# Mutations in a minibinder against PduA

The target was the bacterial propanediol utilization protein PduA: MKDGALGLIETKGLVAAIEAADAMLKAAGVELAGMEKVGSGLVTVMVSGDVGAVKAATEAGAAAAGRLGEIIAVHVIPRPHTDLSRILPS

The starting design was a three-helix minibinder of 65 residues: SPEMERILARITELEPRMDAGDPDGSEEIAEAFEALRRADPDASDAHLKIIASLRRMRDELRARQ

Modelled complex:
Amino acid sequence: MKDGALGLIETKGLVAAIEAADAMLKAAGVELAGMEKVGSGLVTVMVSGDVGAVKAATEAGAAAAGRLGEIIAVHVIPRPHTDLSRILPS
Amino acid sequence: SPEMERILARITELEPRMDAGDPDGSEEIAEAFEALRRADPDASDAHLKIIASLRRMRDELRARQ
Repeated sequence: MKDGALGLIETKGLVAAIEAADAMLKAAGVELAGMEKVGSGLVTVMVSGDVGAVKAATEAGAAAAGRLGEIIAVHVIPRPHTDLSRILPS
Repeated sequence: SPEMERILARITELEPRMDAGDPDGSEEIAEAFEALRRADPDASDAHLKIIASLRRMRDELRARQ
């Protein structure tokens, strides 16, 4: 279902997380893949799309979330795109 | 905006109740996100997803009590 790159922002609290998610969706052509509250006040937001869109989205999301709360982690996973990852890695 | 900032502050105030397992806390946060979405005409669908998640949490907590 979720093709291409994945972007992930982990925040302390819901306020930073929603701002990150909203900014990510507005900044680039990405889809919201998930939003999970992981306990101890931590929330993880995940988006999917092509790698350029995901990078732009996570940059915008991190900037927005950083103004409102603490960012724990930001990750961009350039694949798991099956046709590219199965051809390229040895 | 001052209205959106107030709503965000309300959400922050309510989080400890939700974290303590109070289903009414989860619902009050969901209502606050509805208000936040109404206050922002450019709001994305992210708010709808978190509202659904909070109401699922509310229902789960109520079933345990």

The site on PduA centred on a helix presenting hydrophobic L14, V15 and I18, followed by E19, A21, D22, L25 and K26. A neighbouring strand added L32, M35 and K37. The binder's first helix lay against target L14, V15 and K37, its second reached L14 and I18, the following loop met D22 and K26, and its third helix spanned the target's helix and strand. All structures and binding outcomes here were computed rather than measured. Each candidate was made from, and compared with, the best design so far, called the incumbent.

Candidate 1. The mutation I11Y, in the binder's first helix, replaced an isoleucine that rested against target V15. The predicted verdict on binding was unfavorable. The variant could not be placed on the target with confidence, so its contacts were unknown. A long aromatic side chain with a polar tip may have fitted poorly where a compact aliphatic one had sat.

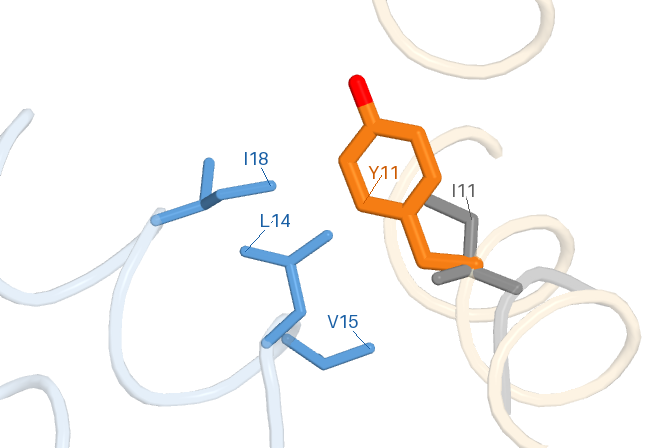
I11Y near target L14, V15 and I18, with the old side chain in gray, the new one in orange and target residues in blue. These views use one predicted model apiece and draw its polar contacts as dashes; the description keeps to bonds found in a majority of the models.

Candidate 2. S44I changed a serine in the binder's loop that touched target L25 and hydrogen-bonded to target D22 through both backbone and side chain. Carrying S44I, the binder was predicted to interact far more weakly than the incumbent. No reliable binding geometry emerged. Isoleucine has no hydroxyl to offer a carboxylate, and its branched bulk may also have kept the loop from approaching closely.

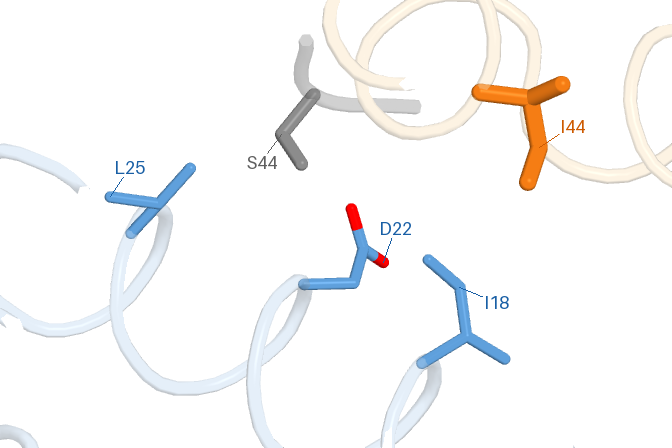
S44I laid onto the earlier design's pose, with target I18, D22 and L25.

Candidate 3. E15I removed a first-helix glutamate that lay against target G13 and L14 and hydrogen-bonded to the L14 backbone. On this prediction, the mutation would weaken binding. The variant's position on the target was uncertain. Backbone NH groups at the start of a helix lack their usual partners and suit a carboxylate well, so the glutamate probably capped the target helix in a way isoleucine could not.

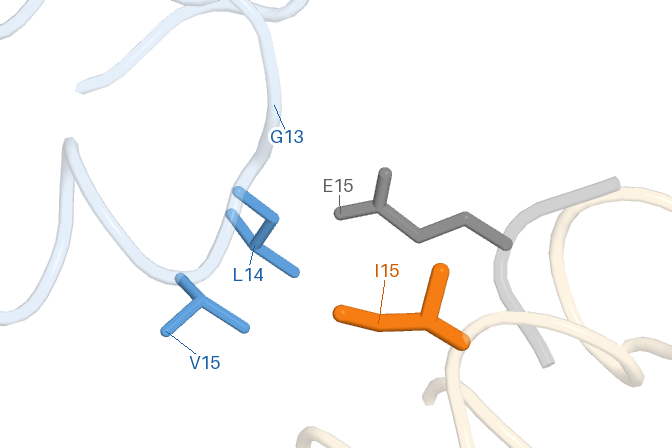
E15I beside target G13, L14 and V15.

Candidate 4. M18R put arginine in place of a first-helix methionine that contacted target L14 and K37. For this mutation, the computed effect on binding was unfavorable. There was no trustworthy pose to inspect, but a positive charge would plausibly have been unwelcome between a leucine and a lysine.

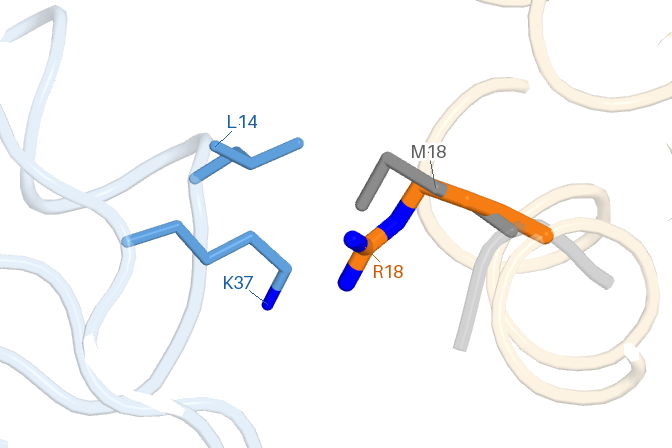
M18R overlaid on the earlier design's pose, with target L14 and K37.

Candidate 5. K49N shortened and neutralized a lysine in the binder's third helix that leaned on target L32. With K49N, the modelled interaction about matched the incumbent's, and the mutation was not kept. Asparagine still touched L32. Exchanging one polar residue for another apparently did little for a contact with a hydrophobic partner.

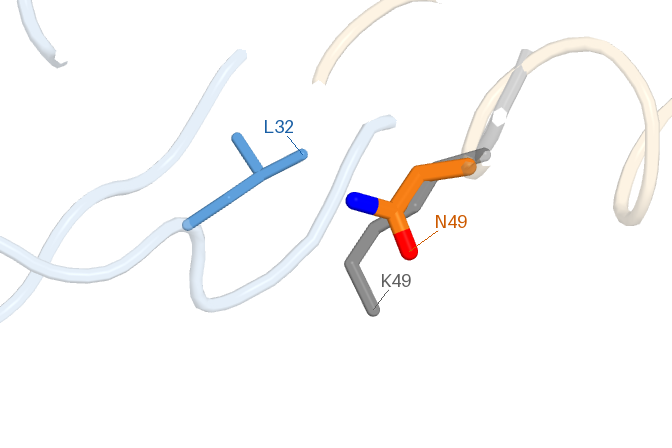
K49N next to target L32.

Candidate 6. E15R reversed the charge of the binder glutamate that met target G13 and the backbone of L14. Binding was predicted to weaken. Again no dependable complex was obtained. Arginine's side chain donates hydrogen bonds, whereas the start of a helix favors acceptors and negative charge. Together with E15I, this suggested that the carboxylate itself mattered, and that a long polar side chain was not enough.

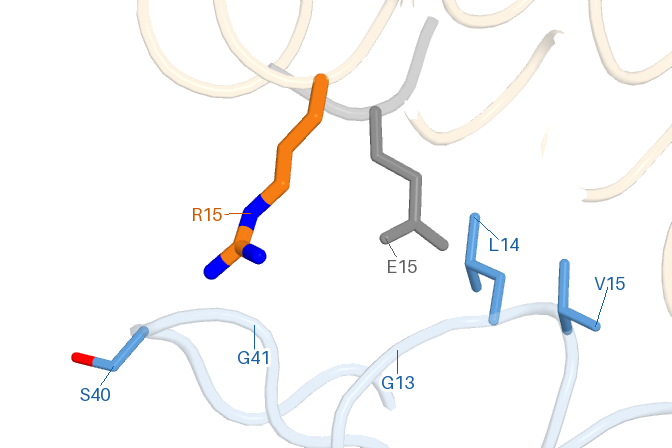
E15R laid onto the earlier design's pose, with target G13, L14, V15, S40 and G41.

Candidate 7. L8R exchanged a first-helix leucine, in contact with target V15, for arginine. The predicted verdict was strongly favorable, and this candidate became the incumbent. The arginine kept the V15 contact, reached target L68 and formed a salt bridge with target E19. Elsewhere, binder A46 came against target D22. Arginine likely suited this spot because its aliphatic stem could do the leucine's job while its charged tip reached an acid beside the hydrophobic patch.

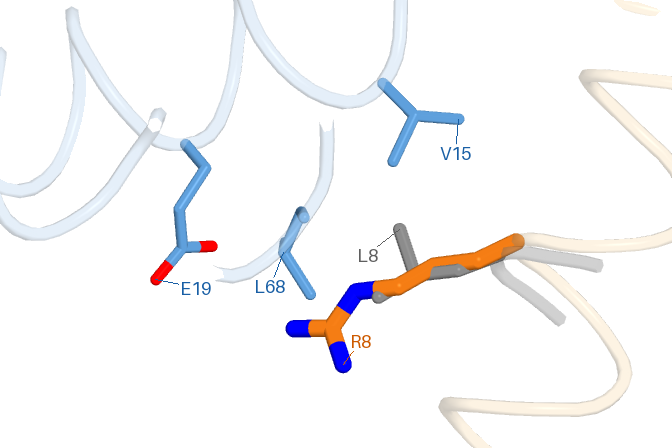
L8R with target V15, E19 and L68.

Candidate 8. K49V substituted valine for the binder lysine lying against target L32. Carrying K49V, the binder formed a stronger predicted interaction than the incumbent, so the mutation was carried forward alongside L8R. Valine touched the same leucine and gained no new partner. Since asparagine had also removed the charge without benefit, the improvement probably came from matching a nonpolar surface with a nonpolar side chain.

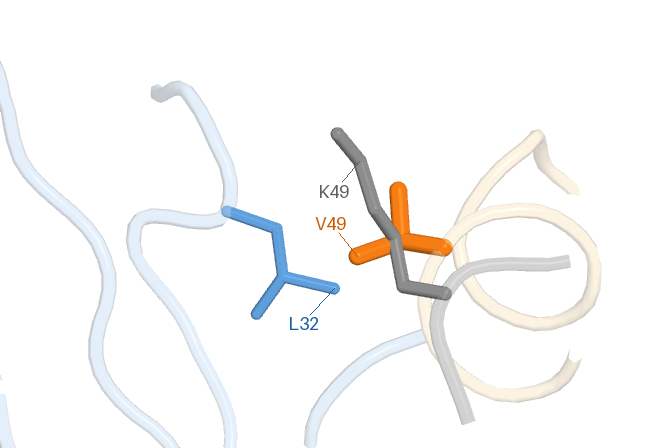
K49V next to target L32.

Candidate 9. H47L replaced a third-helix histidine that sat against target I18 and D22. On this prediction, H47L would make binding much weaker. Leucine retained I18 but lost D22. Binder A46 also parted from D22, and a salt bridge that the incumbent made between binder E15 and target K37 disappeared. Histidine may have suited this boundary between hydrophobic and acidic surface because its ring is both flat and polar.

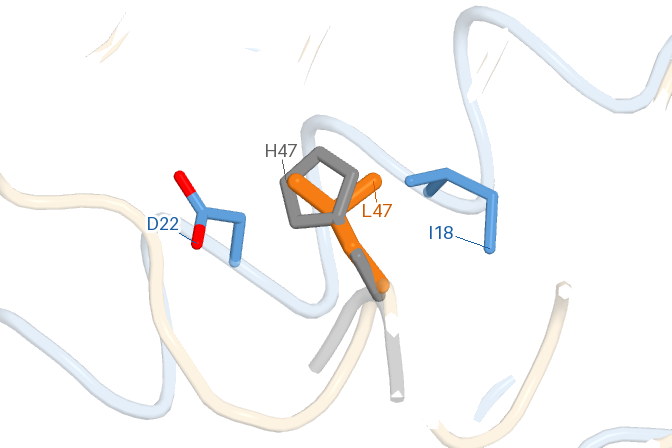
H47L beside target I18 and D22.

Candidate 10. S44L altered the binder's loop serine, which in the incumbent hydrogen-bonded to target D22 and touched target L25 and K26. The computed verdict was strongly unfavorable. Leucine kept only the K26 contact. The side-chain and backbone hydrogen bonds were gone, and binder A46 and H47 lost touch with D22 as well. As with isoleucine, a bulky hydrophobic residue seemed incompatible with a close fit around this aspartate.

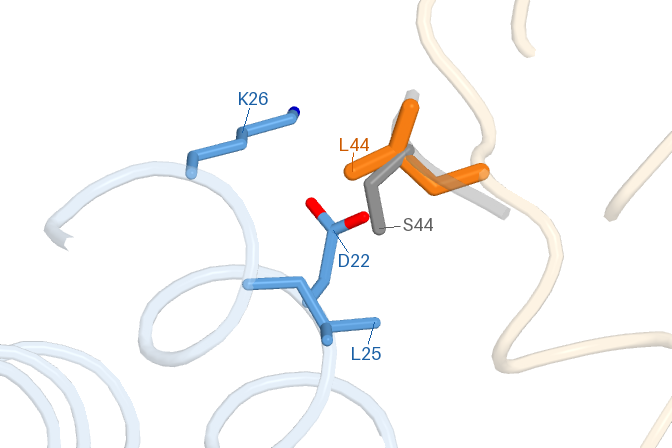
S44L with target D22, L25 and K26.

Candidate 11. S44E placed glutamate at the same binder position, removing the hydroxyl that bonded to target D22. The resulting interaction was predicted to be far weaker than the incumbent's. Glutamate preserved the backbone hydrogen bond and contacted target D22, L25 and K26, but it lost the side-chain bond and brought one acid against another. All three replacements pointed to a need for a small hydrogen-bond donor here.

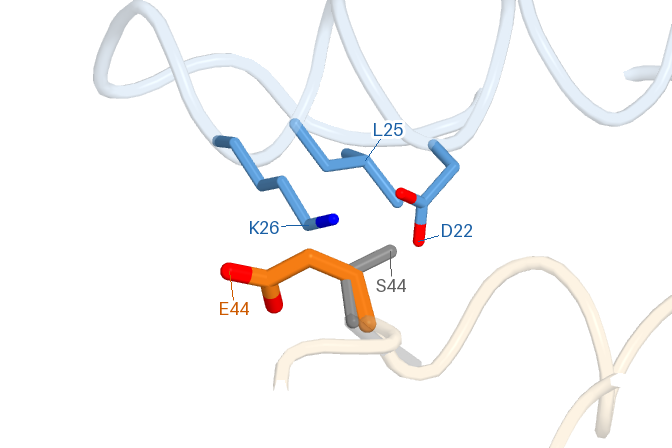
S44E with target D22, L25 and K26.

Candidate 12. L36A trimmed a leucine in the binder's second helix that only grazed target I18. By this calculation, the mutation would weaken binding. Alanine made no consistent target contact, and the binder shifted on the site. Binder I11, A46 and M57 gained contacts with target I18, L25 and M35, respectively. Meanwhile, binder I29 and F33 left target L14, and binder D40 moved away from the like charge of target D22. The leucine probably acted indirectly, supporting the helical packing that positioned other residues.

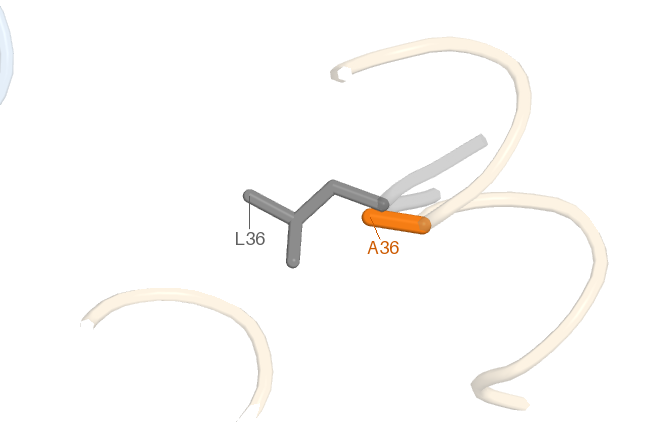
L36A, with the old binder laid onto the new pose.

Candidate 13. D19E lengthened a first-helix aspartate that formed a salt bridge with target K37. The predicted verdict was about neutral, and the aspartate stayed. The new glutamate made the same bridge, while binder E15 lost its own to that lysine. The two binder acids may have competed for one partner, leaving nothing to gain from the extra reach.

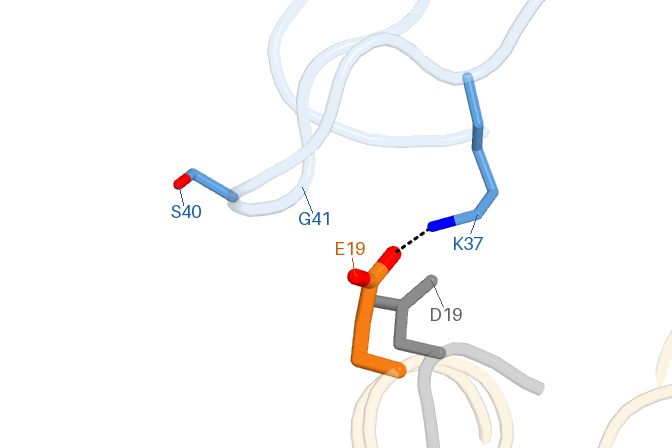
D19E near target K37, S40 and G41.

Candidate 14. F33V replaced a second-helix phenylalanine that lay against target L14 and I18. Carrying F33V, the binder was predicted to interact far more strongly, and it became the incumbent. Valine only brushed I18, and binder H47 lost its contact with that residue too. These contacts did not explain the gain. The ring might have crowded the interface or the binder's core, but that remained conjecture.

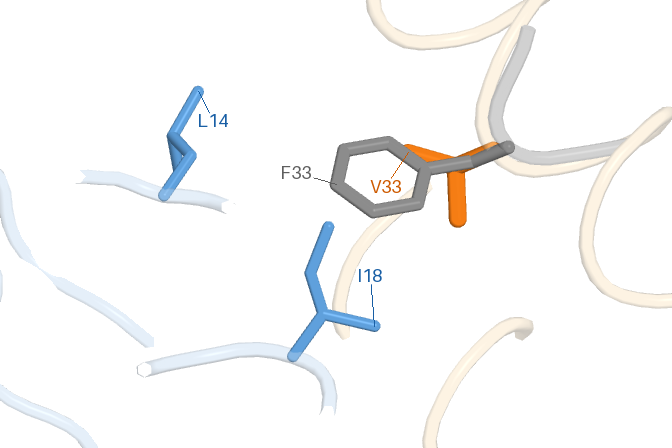
F33V beside target L14 and I18.

Candidate 15. D42P changed an aspartate in the binder's loop that engaged target K26 through a backbone hydrogen bond and, in this incumbent, a salt bridge. On this prediction, binding would be much weaker. Proline had no lasting contact with the target. It removed the charge and restricted the backbone at once, and either effect could have loosened the loop's hold on the lysine.

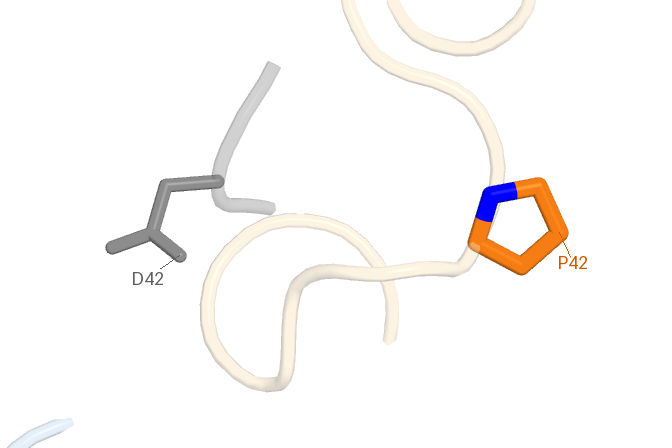
D42P, with the old binder superimposed on the new pose.

Candidate 16. R8E reversed the charge of the binder arginine that touched target V15 and L68 and paired with target E19. The computed verdict was strongly unfavorable. Glutamate retained only V15. Farther along, binder E15 lost its bridge to target K37, and binder M18 and I29 came off target L14. Repulsion from target E19 likely unsettled this side of the interface, consistent with a preference for positive charge at binder position 8.

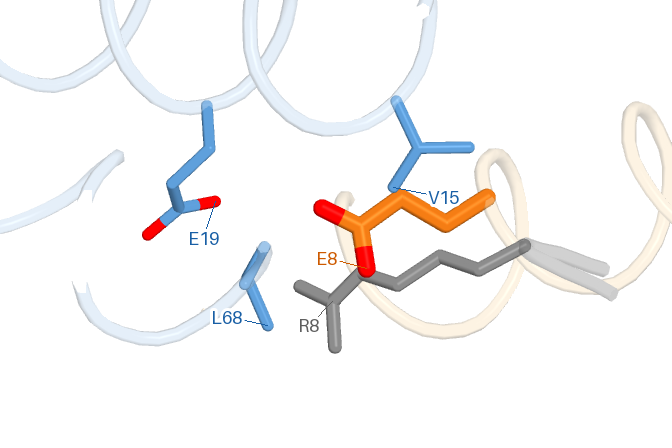
R8E with target V15, E19 and L68.

Candidate 17. M18I exchanged the binder methionine between target L14 and K37 for isoleucine. With M18I, the modelled interaction roughly equalled the incumbent's, and methionine was retained. Isoleucine touched K37 but no longer L14, while binder A46 gained target L25. Set beside M18R, this suggested that the position tolerated a different hydrophobic shape more readily than a positive charge.

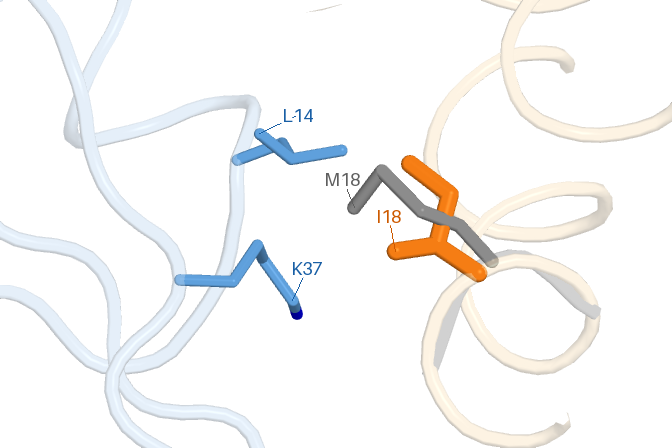
M18I beside target L14 and K37.

The best design overall was candidate 14, which combined L8R, K49V and F33V. It had a confidently modelled interface and was predicted to bind far better than the starting design.

Its sequence was: SPEMERIRARITELEPRMDAGDPDGSEEIAEAVEALRRADPDASDAHLVIIASLRRMRDELRARQ

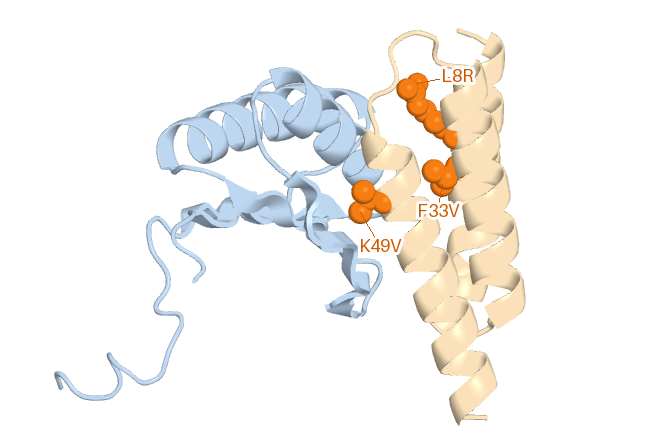
The whole final complex, with the target in pale blue, the binder in pale orange and the side chains that differ from the start as orange spheres.

Taken together, the predictions favored a binder that covered PduA's hydrophobic surface and matched the polar groups around it. On the binder's first helix, that meant arginine at position 8 for target V15, L68 and E19, a compact aliphatic residue at 11, and glutamate at 15 for the backbone of target L14. Binder position 18 accepted methionine or isoleucine, and position 19 accepted either acid opposite target K37.

Around target D22 and K26, the predictions favored the binder's aspartate at 42, small hydroxyl-bearing serine at 44 and histidine at 47, and every replacement tried there carried a large predicted cost. Along the target strand, valine was preferred at binder position 49 against target L32. Binder I50, S53 and L54 covered target M35, although these were never varied. In the binder's second helix, the preferred size depended on position, with valine favored over phenylalanine at 33 but leucine over alanine at 36.

The changes to avoid in the binder, on these predictions, were an acid at 8, tyrosine at 11, loss of the carboxylate at 15, arginine at 18, truncation to alanine at 36, proline at 42, a bulky or acidic residue at 44, and leucine at 47.